# Mutating a minibinder against a dTTP/UTP pyrophosphatase

The target is a dTTP/UTP pyrophosphatase from Gammaproteobacteria, possibly one domain of the full protein. Its binding site spans the face of a helix and the neighboring strands and loops.

Target sequence: MILASRSSRRRDLLQLITPDFRVIPADVDESLRDDETPDKFVSRLAEAKARGVVSHAYVGEFIIGADTTVSAGGIIFNKPIDQNDFMGMMELLSGNTHQVYSGICLLADGQADVRAVRTDVTFRHLTTEECLHYWQTGEPEDKAGGYGIQGSAARFIESIQGSYTNVVGLPLVELEAMLDDAS

Starting binder, a helical design of 67 residues: VPPDRDRERYIAQIARLIKRRQRRRGEYTDERLRRVIAVLKRKTARQLAEFLKLLEAAEDAEEAEQQ

Predicted complex (target, then binder):
Amino acid sequence: MILASRSSRRRDLLQLITPDFRVIPADVDESLRDDETPDKFVSRLAEAKARGVVSHAYVGEFIIGADTTVSAGGIIFNKPIDQNDFMGMMELLSGNTHQVYSGICLLADGQADVRAVRTDVTFRHLTTEECLHYWQTGEPEDKAGGYGIQGSAARFIESIQGSYTNVVGLPLVELEAMLDDAS
Amino acid sequence: VPPDRDRERYIAQIARLIKRRQRRRGEYTDERLRRVIAVLKRKTARQLAEFLKLLEAAEDAEEAEQQ
Repeated sequence: MILASRSSRRRDLLQLITPDFRVIPADVDESLRDDETPDKFVSRLAEAKARGVVSHAYVGEFIIGADTTVSAGGIIFNKPIDQNDFMGMMELLSGNTHQVYSGICLLADGQADVRAVRTDVTFRHLTTEECLHYWQTGEPEDKAGGYGIQGSAARFIESIQGSYTNVVGLPLVELEAMLDDAS
Repeated sequence: VPPDRDRERYIAQIARLIKRRQRRRGEYTDERLRRVIAVLKRKTARQLAEFLKLLEAAEDAEEAEQQ
């Protein structure tokens, strides 16, 4: 089994359902396409990442691709470019409910199962001071929406409606169902 | 004529609603609003239109609550 992701969070999550996999990251163009909805965006990227490492797979070996994005009212929040971009994103997410979408692709022998999972996350009101402190941790730099739930941003989250593992970046309930269907 | 007029109009409308929220909480600064506008300028007209609908609905609900 191959996990086609650089994310340590996804590696740690996948270990909860299987200890036996290889990590081989894929490099893909992660640019948003015109008129692409968040669910289609993460589904496309999850599949592209899985297909990007097909040459490394043994016959019958599963490849797992995944991608995660943050959306509010149709706006997709990418990784912050810099501190000012991060602060502007936090203004839009502060005190609001946003959506976390993760795409999963399970690829074996040219057959792909692709799913998108949505979870609603509500931030409490965030002050400028606490957002600046969070930026200084370095945690926002490599994350869609500028935050990760497993780190210091846990204290920003008022509620989750959906899957915790989806918010982390690999929805395990759905992934296990996909693996069961493929066996 | 240019498709950017819709984007600029949506950005202006979103910025006005965000500014109103910030003032209501006593938290407005020009710098904070400028950061929001910079994020919005990188978004498509469709994304901005959908987000504006979200903010308008939230604003209408808040006004009804206050009388």

The target's helix offers hydrophobic Met87, Met89 and Leu92 alongside acidic Asp85 and Glu91. Its Ala72 to Phe77 segment and His125 extend the site. Each variant makes one binder mutation in the best design so far and is compared with that design. All structures and outcomes here are computed, and none has been measured in an experiment.

## R32K

How does affinity compare if the only change is R32K? It is predicted to be higher, so this variant becomes the best design so far. Arg32, in the binder's second helix, lies against target Glu91 and forms a salt bridge with it. Lysine loses the packing but keeps the bridge, suggesting that charge pairing is the useful part.

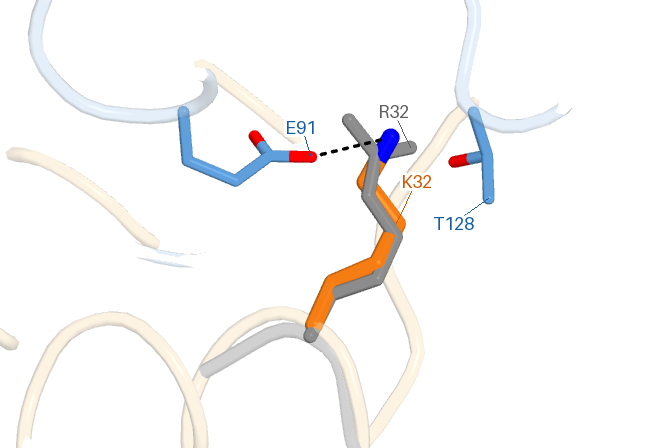
R32K beside target Glu91 and Thr128, with the old side chain gray, the new one orange and target residues blue. In every panel, a dashed line is a polar contact in that particular model; the text goes by what most predictions agree on, which may be fewer bonds.

## Q22M

Is Q22M beneficial, detrimental or neutral? The prediction is neutral, and glutamine stays. In the binder's first helix, Gln22 hydrogen bonds to target Glu91. Methionine rests against that residue instead, so one contact may be compensating for the other.

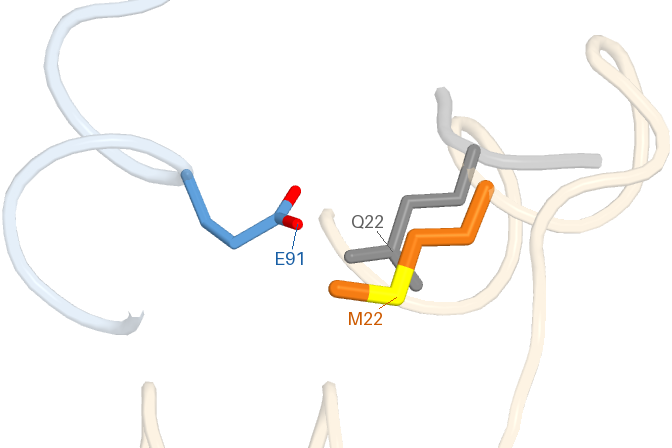
Q22M beside target Glu91.

## F51L

Does F51L compromise binding? Yes, predicted binding is far worse, and the mutation is dropped. Phe51, in the binder's third helix, nestles against target Ala72, Ile75 and Leu92, with a backbone-to-backbone hydrogen bond to target Gly73. Leucine keeps that bond and the Ile75 contact but loses the other two. Lost packing alone need not be the cause, since the branched shape of leucine may itself fit poorly here.

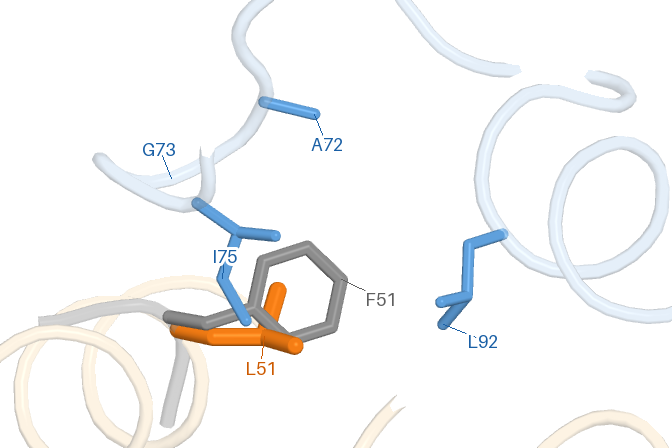
F51L among target Ala72, Gly73, Ile75 and Leu92.

## R46I

Is R46I better, worse or a tie? It is a predicted tie, so arginine remains. Arg46, in the binder's third helix, hydrogen bonds to the backbone of target Glu36. Isoleucine's side chain cannot do that and leans on target Asp35 instead, apparently an even trade.

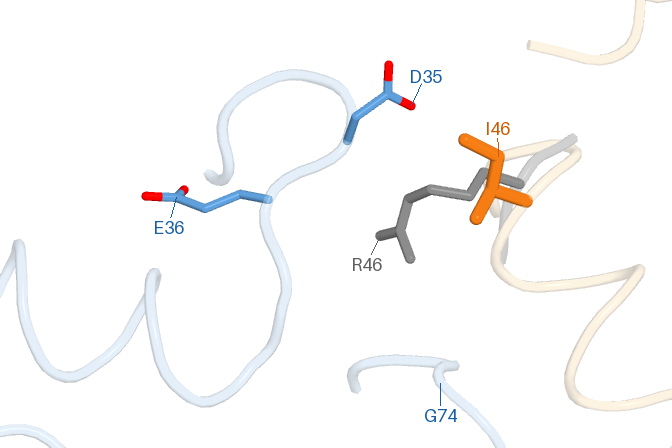
R46I near target Asp35, Glu36 and Gly74.

## K32Y

Which way does affinity move with K32Y? The prediction moves sharply downward, and lysine is kept. Binder Lys32 forms a salt bridge with target Glu91, whereas the tyrosine variant cannot be placed reliably on the target. There are no new contacts to interpret, but losing the positive charge shared by lysine and arginine is a plausible cause.

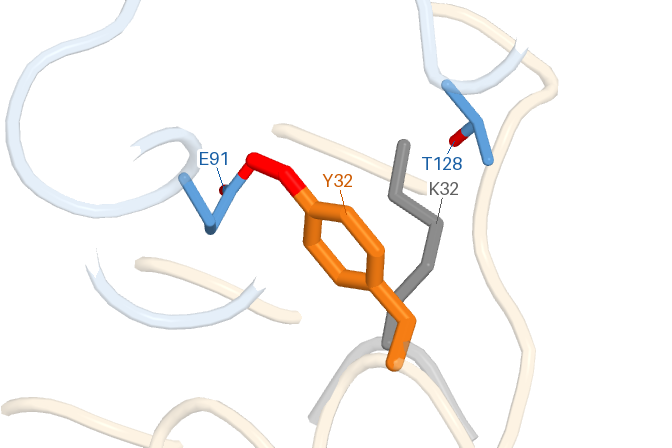
K32Y with target Glu91 and Thr128.

## L40N

How would a binder differing only by L40N compare? Its predicted affinity is far lower, so leucine stays. Leu40, in the binder's second helix, only grazes target Ile75 and Leu92, and with asparagine no dependable bound arrangement emerges. Such light contacts hardly explain the loss. A polar amide may be costly beside this hydrophobic patch, or it may unsettle the binder's helix.

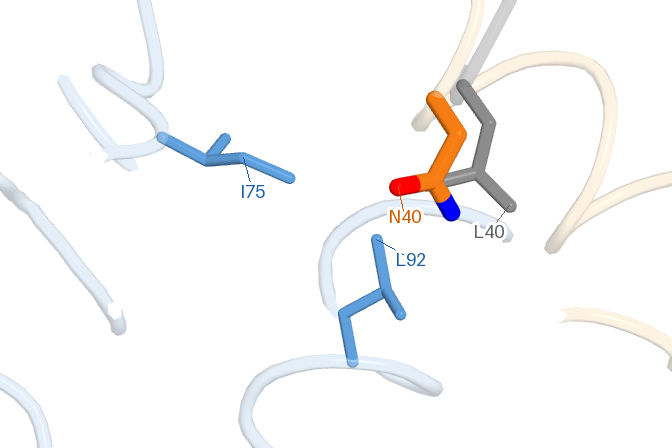
L40N near target Ile75 and Leu92, with the variant laid onto the earlier design's pose.

## E50H

Does E50H help, harm or make no difference? It is predicted to harm binding and is set aside. Glu50, in the binder's third helix, just brushes target Gly73 and Gly74, and histidine does the same. The negative charge is gone, but the contacts do not explain the decline.

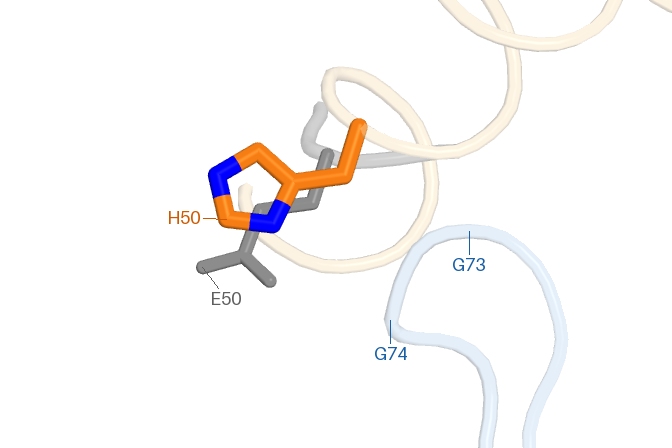
E50H beside target Gly73 and Gly74.

## E50F

Does binding suffer with E50F? Yes, the computed loss is large, and glutamate stays. Phenylalanine presses against target Gly73, which binder Glu50 only skims, so closer contact is no guarantee of improvement. Both replacements here exchange an acid for a ring, hinting that glutamate's charge or flexibility matters.

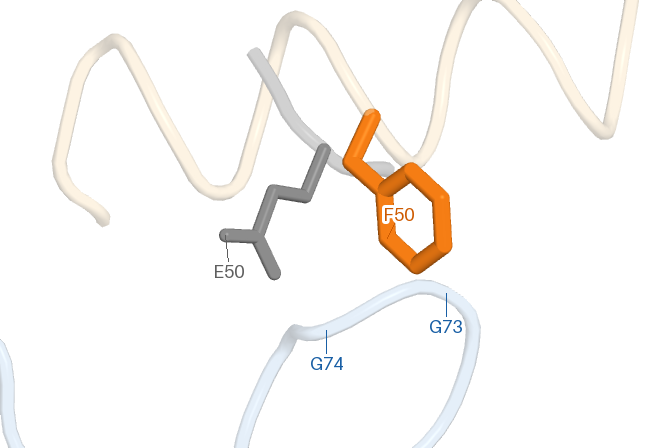
E50F beside target Gly73 and Gly74.

## R46K

Does R46K win, lose or tie? It ties in the prediction and is not adopted. Lysine keeps the charge of binder Arg46 but gives up the hydrogen bond to the backbone of target Glu36, making only glancing contact with target Asp35. As with isoleucine, that bond looks dispensable.

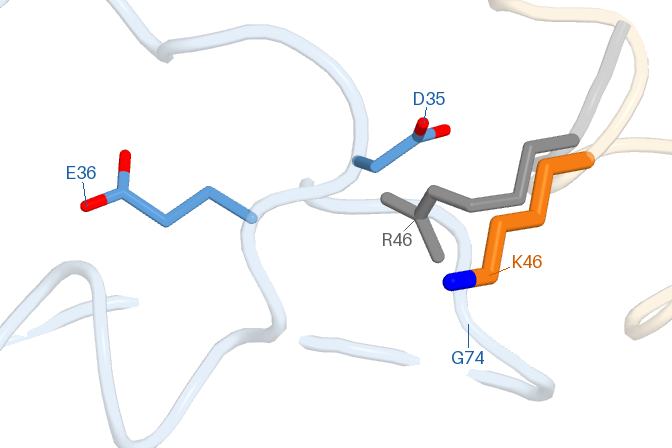
R46K near target Asp35, Glu36 and Gly74.

## E27S

Where does affinity go with E27S? It is expected to stay put, and the design is unchanged. Glu27, in the loop after the binder's first helix, hydrogen bonds to target His125. The shorter serine makes no lasting contact with the target, so the original bond seems to contribute little.

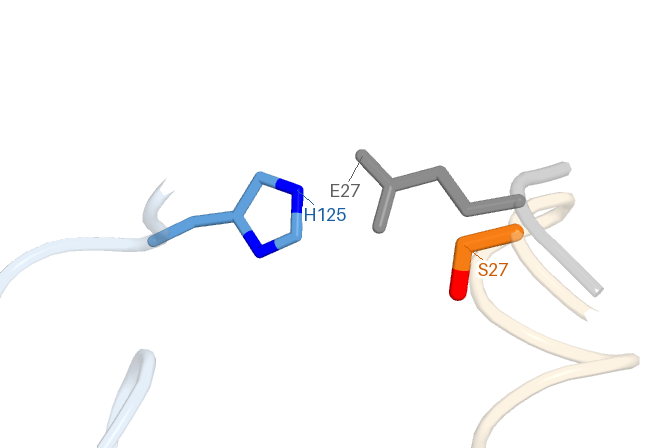
E27S near target His125.

## R35V

How does affinity compare after R35V alone? Modelled affinity is about the same, and arginine is retained. Arg35, in the binder's second helix, rests on target Met87, while valine fits against target Asn84, Met87 and Gly88. The wider contact brings no clear gain, perhaps because valine is less suited to a helix.

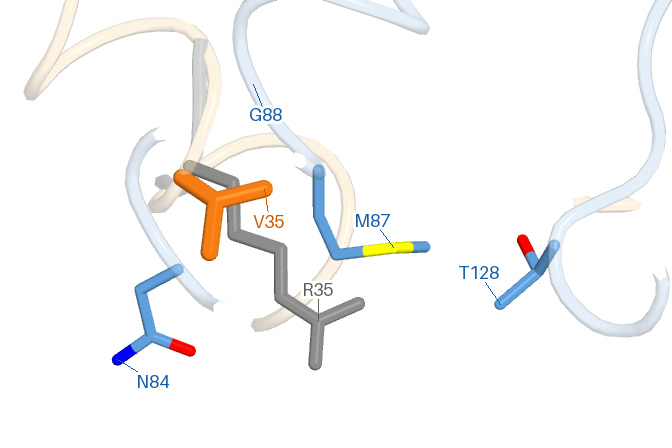
R35V among target Asn84, Met87, Gly88 and Thr128.

## F51G

Should F51G be called beneficial, detrimental or neutral? It is predicted to be beneficial and joins R32K in the best design so far. Glycine gives up the ring's packing against target Ala72, Ile75 and Leu92, and only lightly touches target Gly73 and Ile75.

Other contacts shift too. Binder Arg25 gains a hydrogen bond to target Asn96, binder Gln47 moves from target Gly74 and Ile75 to target Leu32, and binder Lys32 loses its salt bridge with target Glu91. Removing the side chain may let the binder settle in a way that leucine does not allow, though the local contacts do not explain the gain.

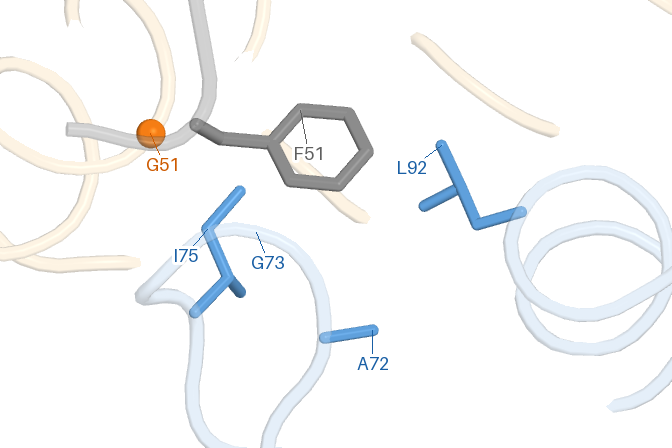
F51G among target Ala72, Gly73, Ile75 and Leu92.

## T44S

Does T44S weaken binding? No, predicted binding is essentially unchanged, and threonine stays. Thr44, in the loop before the binder's third helix, scarcely reaches target Asp34, and serine has no persistent target contact. There seems to be little here to lose.

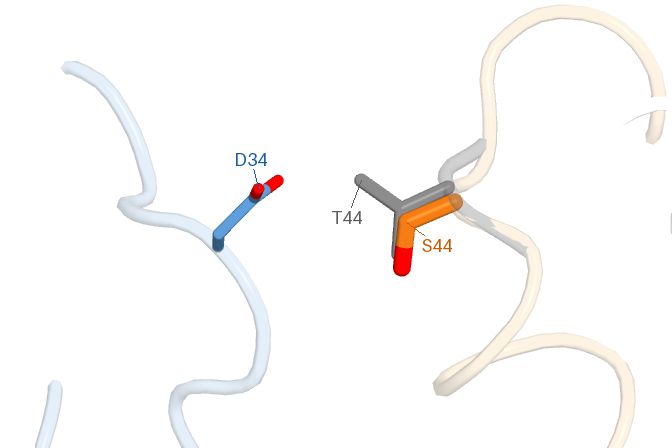
T44S near target Asp34.

## R35Q

Is R35Q better, worse or level? It is computed to be worse and is discarded. In the best design so far, binder Arg35 hydrogen bonds to target Asn84 and lies against target Met87. Glutamine does both, and binder Gln22 even gains a hydrogen bond to target Glu91. The contacts leave this result unexplained, and charge alone is a weak explanation because uncharged valine is tolerated in the earlier design.

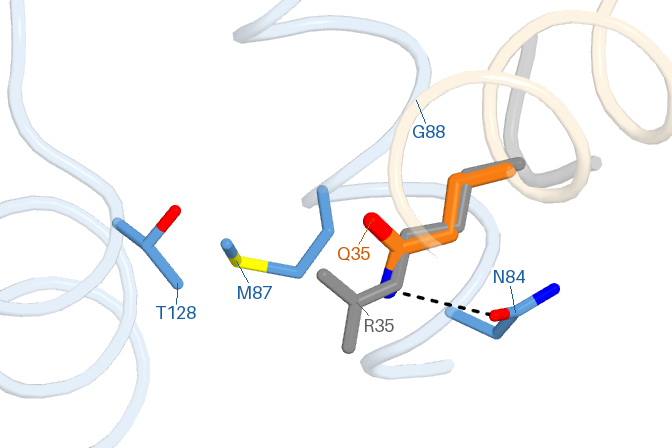
R35Q among target Asn84, Met87, Gly88 and Thr128.

## R25L

In which direction does R25L move affinity? Steeply downward in the prediction, so arginine remains. Arg25, in the binder's first helix, hydrogen bonds to target Asn96, whereas leucine merely grazes target His125. Binder Lys32 regains its salt bridge with target Glu91 without rescuing the variant. This polar part of the site probably needs a long hydrogen bond donor.

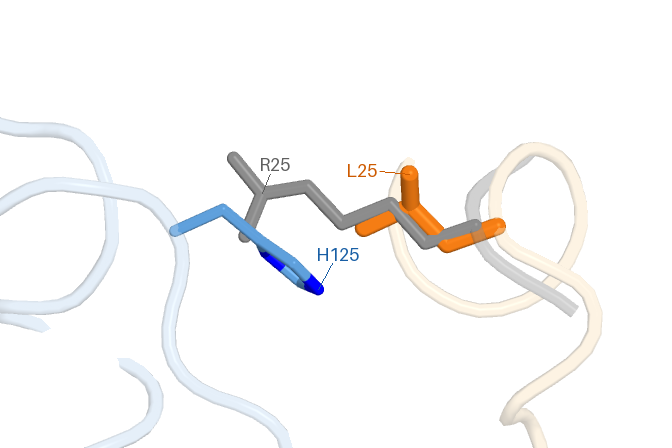
R25L near target His125, with the old binder laid onto the new pose.

## L55Y

How does a version carrying L55Y compare? Its predicted affinity is far higher, making it the best design so far. Leu55, in the binder's third helix, has no consistent contact with the target. Tyrosine both packs against target Leu92 and hydrogen bonds to its backbone. A long ring tipped with a hydroxyl appears well suited to this pairing of hydrophobic side chain and polar backbone.

Shifts elsewhere may contribute. Binder Arg21 gains a hydrogen bond to the backbone of target Ser94, binder Gln22 gains one to target Glu91, and binder Arg25 switches from target Asn96 to His125. Packing is lost between binder Lys32 and target Glu91, and between binder Gln47 and target Leu32.

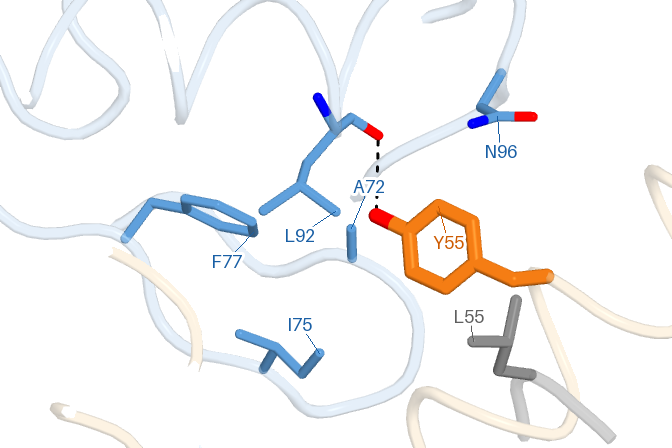
L55Y among target Ala72, Ile75, Phe77, Leu92 and Asn96.

## K43G

Is K43G helpful, harmful or neutral? It is predicted to be very harmful, and lysine is kept. From the loop before the binder's third helix, Lys43 lies along target Ile75 and hydrogen bonds to the backbone of target Ile76. Glycine holds neither contact.

Binder Gln47 also loses its hold on those two residues and shifts to target Gly74, while binder Leu48 meets target Ile75. The lysine probably anchors this region to the target's strand, and glycine may also loosen the loop.

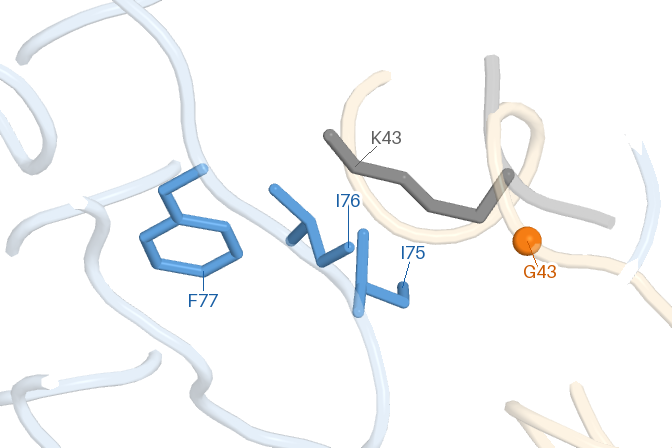
K43G beside target Ile75, Ile76 and Phe77.

## R42K

Is binding compromised by R42K? No, modelled binding is about the same, and arginine stays. Arg42, in the binder's second helix, rests on target Ile81 and forms a salt bridge with target Asp85. Lysine keeps only the bridge, which suggests that either positive side chain will serve.

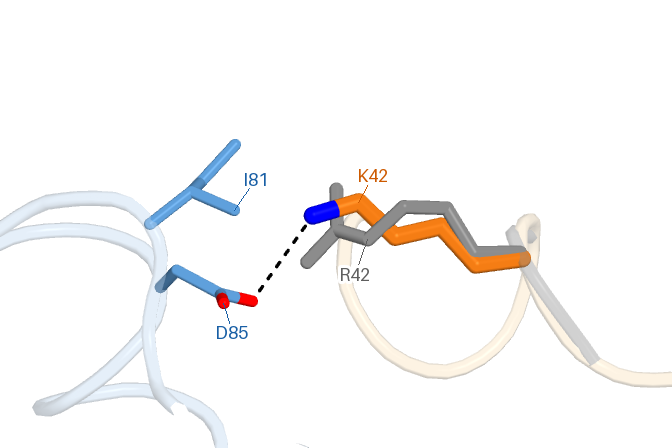
R42K beside target Ile81 and Asp85.

## R32K/F51G/L55Y

The best design overall carries R32K/F51G/L55Y. It is predicted to bind far better than the starting binder, and its interface is modelled with confidence.

Final sequence: VPPDRDRERYIAQIARLIKRRQRRRGEYTDEKLRRVIAVLKRKTARQLAEGLKLYEAAEDAEEAEQQ

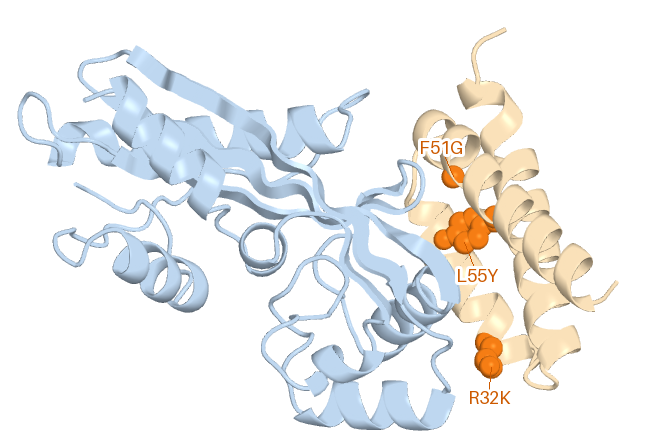
The final complex, with the target pale blue, the binder pale orange and the side chains changed by R32K/F51G/L55Y as orange spheres.

## What this target wants from a binder

The predictions favor a hydrophobic center around target Leu92, covered by binder Ile18, Val36, Val39, Leu40 and Tyr55. The first three are untested, while the variants support leucine at 40 and, at 55, a ring that can also hydrogen bond to the target's backbone. At binder position 51, glycine is favored, and in the final model its backbone bonds to that of target Gly73.

Around that center, they favor long, positively charged side chains. In the final model, binder Arg25 reaches target His125, and binder Lys43 holds target Ile75 and Ile76. Binder Lys32 pairs with target Glu91 and hydrogen bonds to target Thr128, while arginine or lysine at binder position 42 meets target Asp85.

Binder positions 22, 27, 44 and 46 tolerate the replacements tried. The predictions argue against tyrosine at 32, glutamine at 35, asparagine at 40, histidine or phenylalanine in place of glutamate at 50, leucine at 25 or 51, and glycine at 43.